The target is 4a-hydroxytetrahydrobiopterin dehydratase from the Terrabacteria group.

Target sequence: MPAPENETRLDEAALASLLSSGGGWTRIGDSLTKTYTFKGFKGAVAFVNRVADAASAANHHPDIHLEAYKTVRIVLTTHIAHGLTDADVELAGTLDAVERPTGA

Starting nanobody, numbered sequentially rather than by an antibody scheme: QVQLVESGGGLVQAGGSLRLSCAASGFTVSTALARWYRQAPGKEREWVAAIYRFGNPTYYADSVKGRFTISRDNAKNTVYLQMNSLKPEDTAVYYCNVKRMLSPVSGLDYWGQGTQVTVSA

Backbone model:
Amino acid sequence: MPAPENETRLDEAALASLLSSGGGWTRIGDSLTKTYTFKGFKGAVAFVNRVADAASAANHHPDIHLEAYKTVRIVLTTHIAHGLTDADVELAGTLDAVERPTGA
Amino acid sequence: QVQLVESGGGLVQAGGSLRLSCAASGFTVSTALARWYRQAPGKEREWVAAIYRFGNPTYYADSVKGRFTISRDNAKNTVYLQMNSLKPEDTAVYYCNVKRMLSPVSGLDYWGQGTQVTVSA
Repeated sequence: MPAPENETRLDEAALASLLSSGGGWTRIGDSLTKTYTFKGFKGAVAFVNRVADAASAANHHPDIHLEAYKTVRIVLTTHIAHGLTDADVELAGTLDAVERPTGA
Repeated sequence: QVQLVESGGGLVQAGGSLRLSCAASGFTVSTALARWYRQAPGKEREWVAAIYRFGNPTYYADSVKGRFTISRDNAKNTVYLQMNSLKPEDTAVYYCNVKRMLSPVSGLDYWGQGTQVTVSA
């Protein structure tokens, strides 16, 4: 189904750029996912808090999975759109700019 | 009233540089997704670069990666496209676009009038 010309729509070229950047984002169905591994639990938790801050500022919230004490898996999607939108690509890019804790 | 005015286009020899400006009025540019597009004669408009709101992440088309840089100066409410190592195939009308996000699925797109860039061999 084509998107209307003047409505907000996914910027397919920006999504393609994100996926090909080597930054670790992978598209799985209607979602984007990226996994971060830290040296320890405190670094992982600190990163989760930075993700929460970024998501709250963007008013767009991912699933955040802290697993195996030091692995954080982020999942982005826009449920009301039944897929990806510019908001997902934006938050993914924002999270790439979030500096990881030193020594994490 | 939202307006975008591009400037900085012109004629330049291959290998040269130009800096395009997109001055915004009627809204704050730091609150929008900003993009540059271009359209060469007889071709469809193509995306060139984008700068996103939070943390200023940037993305580029493969054809311009490493040569073009998008940036934003919030004090001047202006978005820039620095174009280095220009090639004849970069010849096009360049358009500034901003998208004001109202929600994850809703936004308002605004376009500038375009500025001509011509790169001679």

Every structure and binding outcome here comes from prediction, and none has been measured.

Consider L33F, P57V, M101R and S103D, made together in the nanobody. Do they raise, lower or preserve predicted binding? They lower it sharply, and the starting design remains the parent sequence. Originally, L33 in CDR1 grazes target D86 and E90, P57 in CDR2 rests on target G93, and M101 in CDR3 meets target A87, while nearby S103 has no stable partner. The mutant cannot be placed reliably on the target, and no single mutation can be blamed.

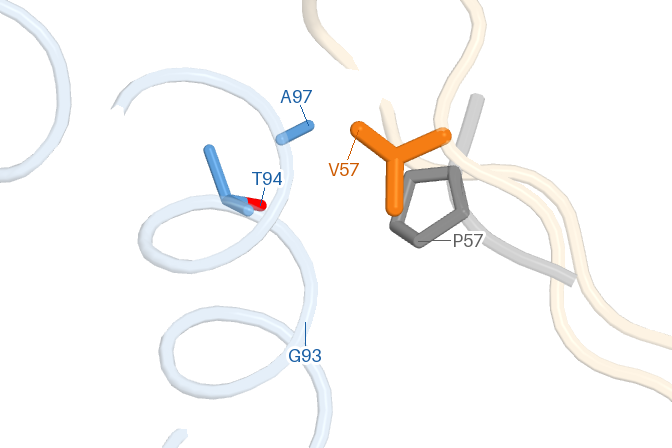
Binder mutation P57V, with the old side chain in gray, the new one in orange and target G93, T94 and A97 in blue. The close-ups each come from a single predicted structure, whose polar contacts are dashed; the description keeps to bonds found in a majority of the models.

Does R53H give this binder better affinity than the parent sequence has? No, predicted affinity is far poorer. In CDR2, R53 lies against target E90 and holds it with both a salt bridge and a backbone hydrogen bond. With histidine, no convincing complex forms, probably because this shorter, mostly neutral side chain cannot supply the charge pair.

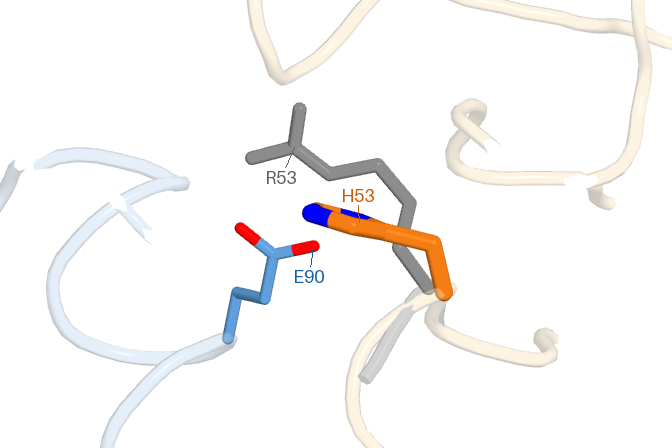
R53H, overlaid on the parent pose beside target E90.

Would dropping F54I from the panel mean missing a better binder? Yes, it is predicted to bind better, and it enters the parent sequence. At this CDR2 position, isoleucine keeps phenylalanine's contacts with target A57, A58, E90 and T94 and adds a backbone hydrogen bond to E90. Binder R53 gains a hydrogen bond to the backbone of target A58, although binder K99 loses one to that of target R9. The smaller side chain may let the loop settle closer to the helices.

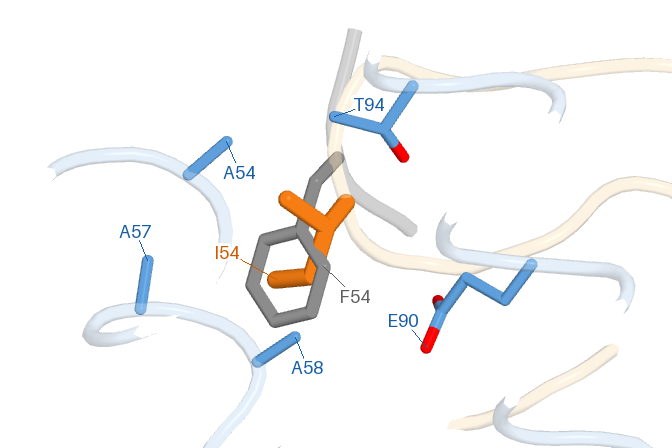
F54I among target A54, A57, A58, E90 and T94.

Before D109G goes on the order sheet, does it hurt binding? No, it helps in the prediction and is carried forward. D109 in CDR3 puts a negative charge near target E7. Glycine removes that charge and forms a backbone-to-backbone hydrogen bond with target E5, while binder K99 and G107 both bond to the backbone of E7. Less repulsion and a more flexible loop could each contribute.

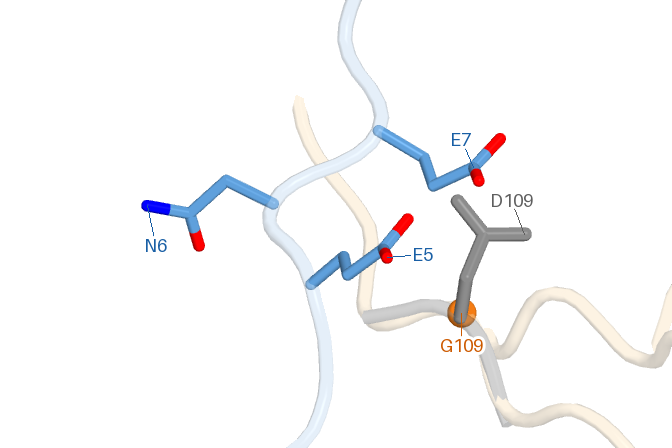
D109G alongside target E5, N6 and E7.

Consider K99R in CDR3. Does it strengthen, weaken or preserve binding? It roughly preserves modelled binding, so the parent sequence keeps lysine. Either residue makes a salt bridge with target D86, which may explain the tie. Arginine leans on target R9 instead of E7 and moves its hydrogen bond from the backbone of E7 to that of T8. Binder P104 gains contact with target T78, but binder G107 loses its bond to E7.

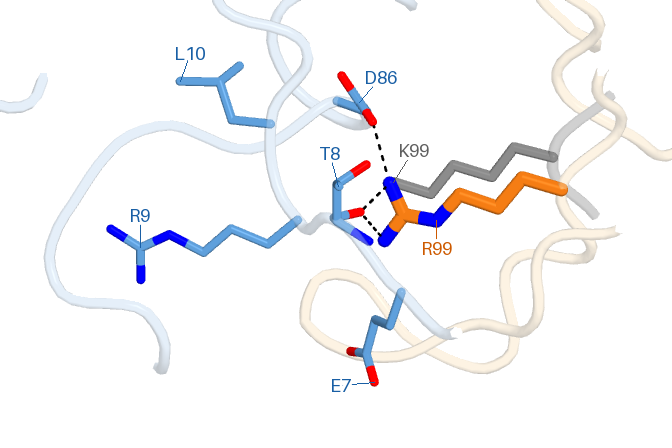
K99R with target E7, T8, R9, L10 and D86.

Does S106D improve on the affinity of the parent sequence? Yes, computed affinity is better, and the mutation is kept. S106 in CDR3 only brushes target E7 and T8, and aspartate makes no lasting contact at all. The hydrogen bond from binder K99 shifts from the backbone of target E7 to that of T8, but the contacts do not really explain the gain.

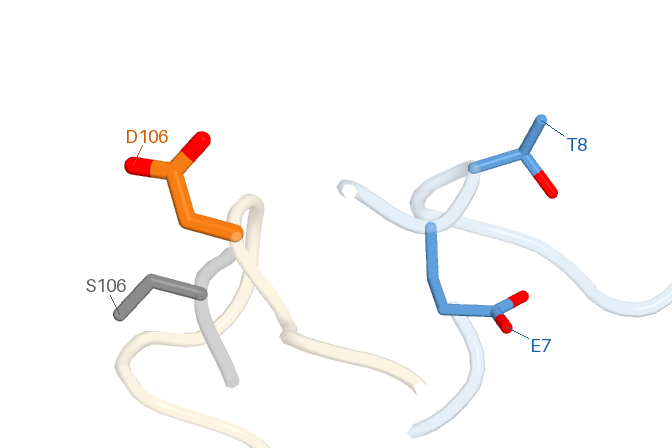
S106D near target E7 and T8.

Suppose Y59F is left off the panel. Is a better binder missed? No, predicted binding declines, and tyrosine stays at this step. Y59 in CDR2 lies against target A14, S17, L18 and V89 and hydrogen bonds to the backbone of target V89 and G93. Phenylalanine keeps most of that packing but loses A14 and, lacking the hydroxyl, both bonds. Those losses probably account for the decline in this setting.

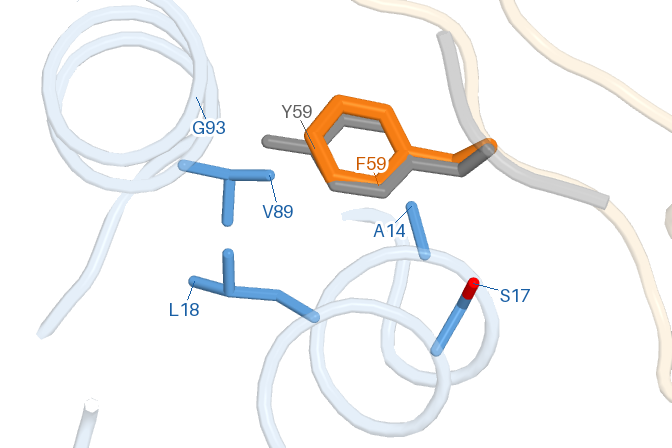
Y59F with target A14, S17, L18, V89 and G93.

Is V105R expected to hurt binding? Yes, binding suffers in the model, so valine is retained. V105 in CDR3 nestles against target R9, I80 and A81, whereas arginine finds no steady partner. A salt bridge from binder R35 to target E7 also disappears, as does the contact of binder I54 with target A57. A long, positive side chain seems poorly suited to a nonpolar patch bordered by another arginine.

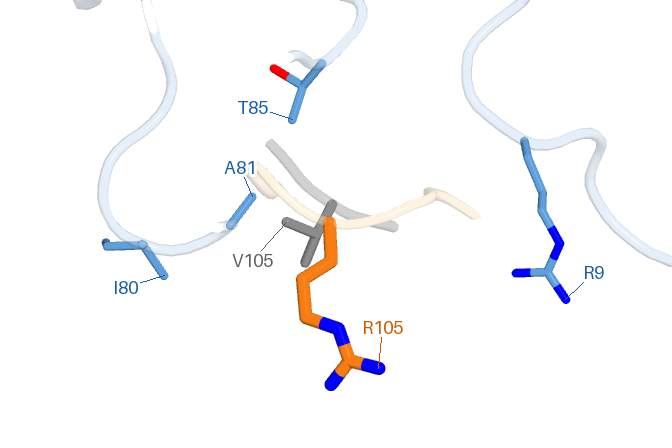
V105R near target R9, I80, A81 and T85.

Consider I54V, Y59F, K99R and L108S together. Do they raise, lower or preserve binding? They raise predicted binding, and all four join the parent sequence. V54 keeps isoleucine's contacts. F59 gives up tyrosine's hydrogen bonds but still meets target A14, S17, L18 and V89. R99 holds the salt bridge to target D86 and lies against target R9 despite their like charges. In CDR3, S108 loses leucine's faint touch on target E7.

The binder also shifts, bringing its P57 and M101 onto target E90 and taking its V105 off target I80 and A81. Y59F alone is unfavorable and K99R alone is neutral in an earlier parent, so the gain may come from the other two mutations or from the combination. This step cannot separate them.

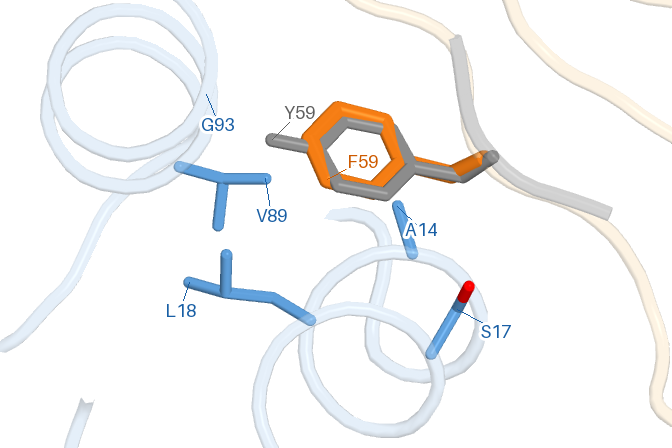
Y59F, one of the combined mutations, with target A14, S17, L18, V89 and G93.

Do R53F, V54Y, M101N and G107K give better affinity than the parent sequence has? No, predicted affinity is much poorer, with no dependable binding pose. In the parent, R53 pairs with target E90, V54 fits against target A57, A58 and E90, M101 covers target D86, A87 and E90, and G107 skims target R9. Losing the salt bridge and crowding the alanines are plausible causes, though neither is isolated here.

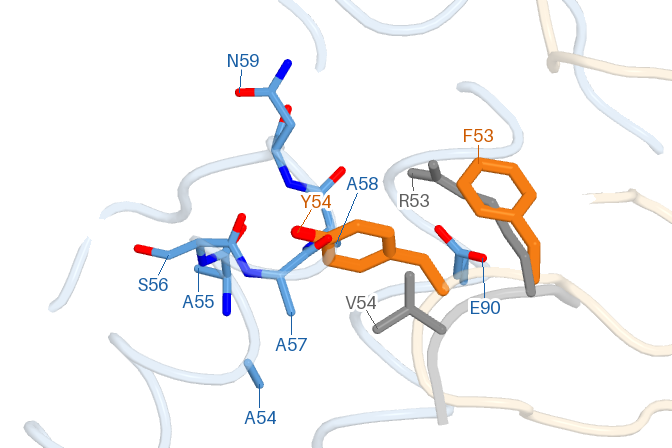
V54Y and R53F, overlaid on the parent pose with target A54 through N59 and E90.

Would passing over P57S mean missing a better binder? No, computed binding declines, and proline stays. Serine keeps proline's contacts with target E90 and G93 and even adds a hydrogen bond to the backbone of E90, but binder V54 loses touch with target A57. Proline's ring may hold CDR2 in a shape that is worth more than the extra bond.

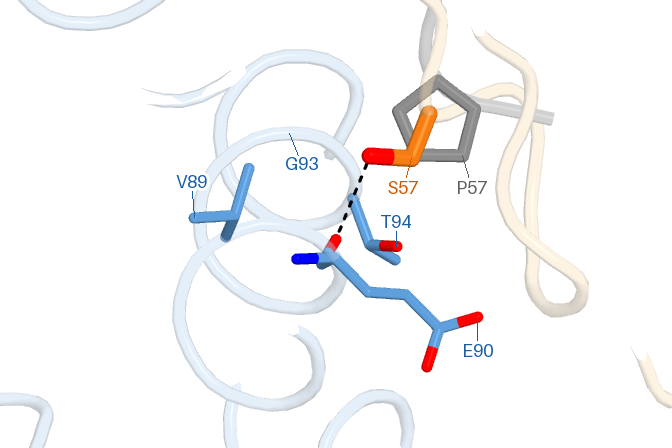
P57S beside target V89, E90, G93 and T94.

Before L102D is ordered, should we expect it to hurt binding? Yes, predicted binding suffers badly, and no reliable complex emerges. L102 in CDR3 makes only glancing contact with target N6, too little to explain so large a loss. Aspartate might be repelled by target E5 and E7, or leucine might support the shape of its own loop.

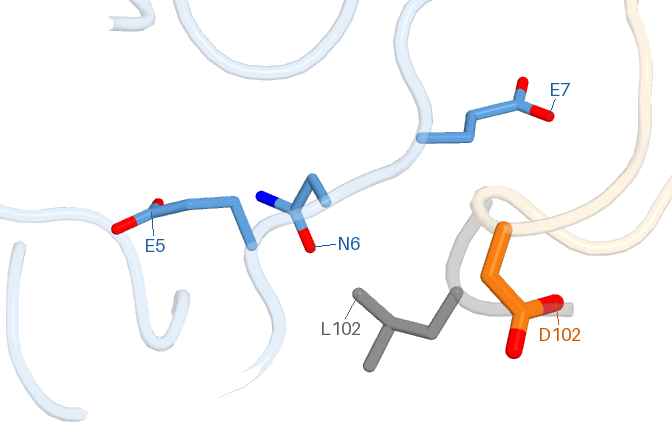
L102D, overlaid on the parent pose near target E5, N6 and E7.

Consider L33D, Y52R, R99L and G107S as a set. Does binding rise, fall or hold? It falls steeply in the prediction, which finds no trustworthy placement for the mutant. In the parent, Y52 in CDR2 sits against target A14, D86, V89 and E90 and hydrogen bonds to D86. Binder R99 forms a salt bridge with that same aspartate, L33 lies at its edge, and G107 just reaches target R9. Replacing two partners of D86 and adding an acid beside it could well be the cause, but the individual effects are unknown.

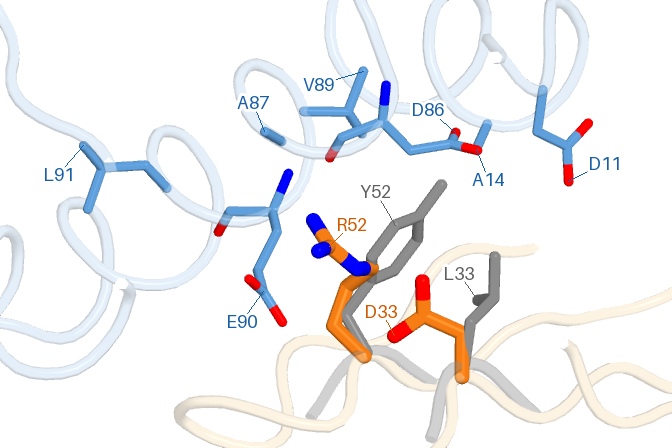
Y52R and L33D, overlaid on the parent pose with target residues including D11, A14, D86, V89 and E90.

Does P57A offer better affinity than the parent sequence? No, modelled affinity is poorer. Alanine still touches target G93 but loses proline's contact with E90, and binder W47 in the framework loses a hydrogen bond to target D11. Since serine falls short even while touching E90, the loss of proline's rigidity is a reasonable explanation for both.

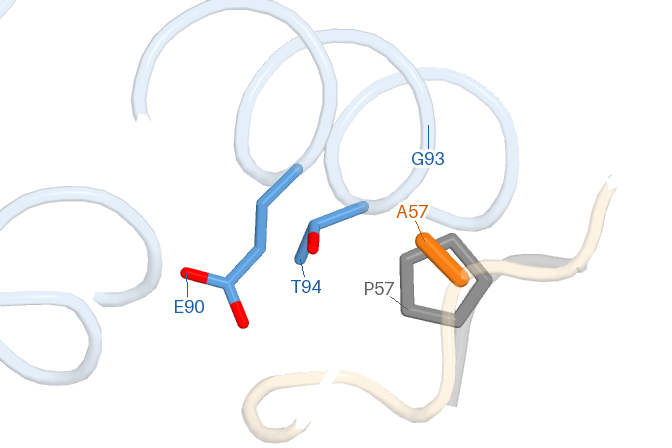
P57A beside target E90, G93 and T94.

If R35K is dropped from the panel, does a better binder go with it? No, binding is predicted to decline. Both side chains at this CDR1 position form a salt bridge with target D11. With lysine, however, binder W47 loses its bond to D11 and binder P57 comes off target E90. New contacts from binder L33 to target D86 and from binder R99 to target N6 apparently do not compensate, suggesting that arginine's shape matters along with its charge.

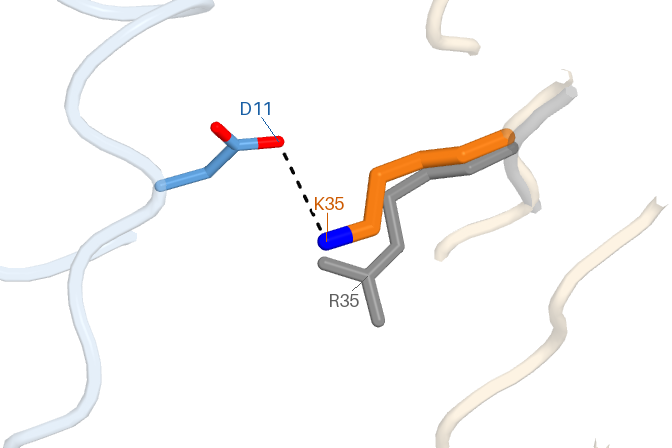
R35K with target D11.

Before R53E goes on the order sheet, does it harm binding? Yes, predicted binding suffers severely, no credible pose remains, and the parent sequence stands. R53 hydrogen bonds to the backbone of target A58 and pairs with target E90, where glutamate would set one negative charge against another. Histidine also fares very badly here, so losing arginine may be damaging enough even without repulsion.

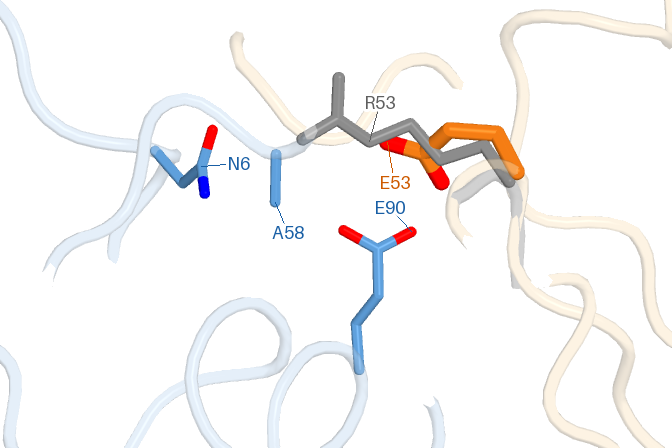
R53E, overlaid on the parent pose with target N6, A58 and E90.

The best design overall carries F54V, Y59F, K99R, S106D, L108S and D109G. It is predicted to bind far better than the starting nanobody, and its interface is modelled with confidence.

Final sequence: QVQLVESGGGLVQAGGSLRLSCAASGFTVSTALARWYRQAPGKEREWVAAIYRVGNPTFYADSVKGRFTISRDNAKNTVYLQMNSLKPEDTAVYYCNVRRMLSPVDGSGYWGQGTQVTVSA

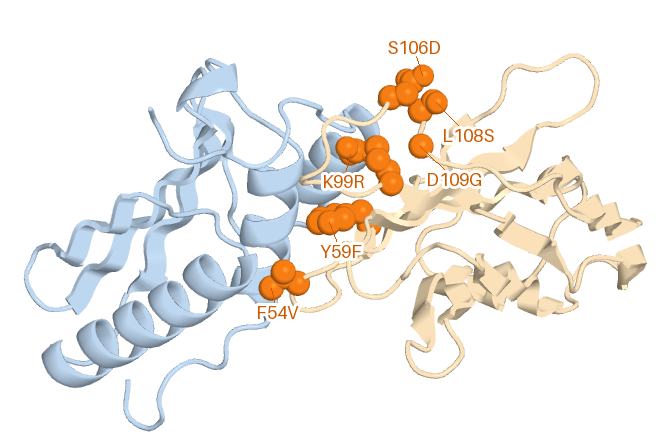
The whole final complex, with the target in pale blue, the binder in pale orange and the side chains that differ from the start as orange spheres.

The predictions favor a binder that meets three target acids with positive side chains: binder R35 at target D11, R53 at E90, and arginine or lysine at binder position 99 facing D86. Arginine is preferred at 35 and looks especially important at 53. Around these pairs, binder W47 and Y52 combine aromatic packing with hydrogen bonds to D11 and D86 respectively, M101 covers target A87 and its neighbors, and the backbone of binder Y60 bonds to target S17.

In CDR2, the models favor a compact, branched residue at 54 against target A57 and A58, proline at 57, and an aromatic ring at 59 over target L18 and V89. Tyrosine beats phenylalanine there as a single change, and phenylalanine is carried forward only alongside other mutations. In CDR3, glycine is preferred to aspartate at 109, near the target's acidic N-terminal stretch.

The predictions argue against an acid at binder position 53 or 102 and against arginine at 105, although aspartate is welcome at 106, where it has no steady target contact. They reward charge matched to its local surroundings, and an added hydrogen bond does not by itself promise a better design.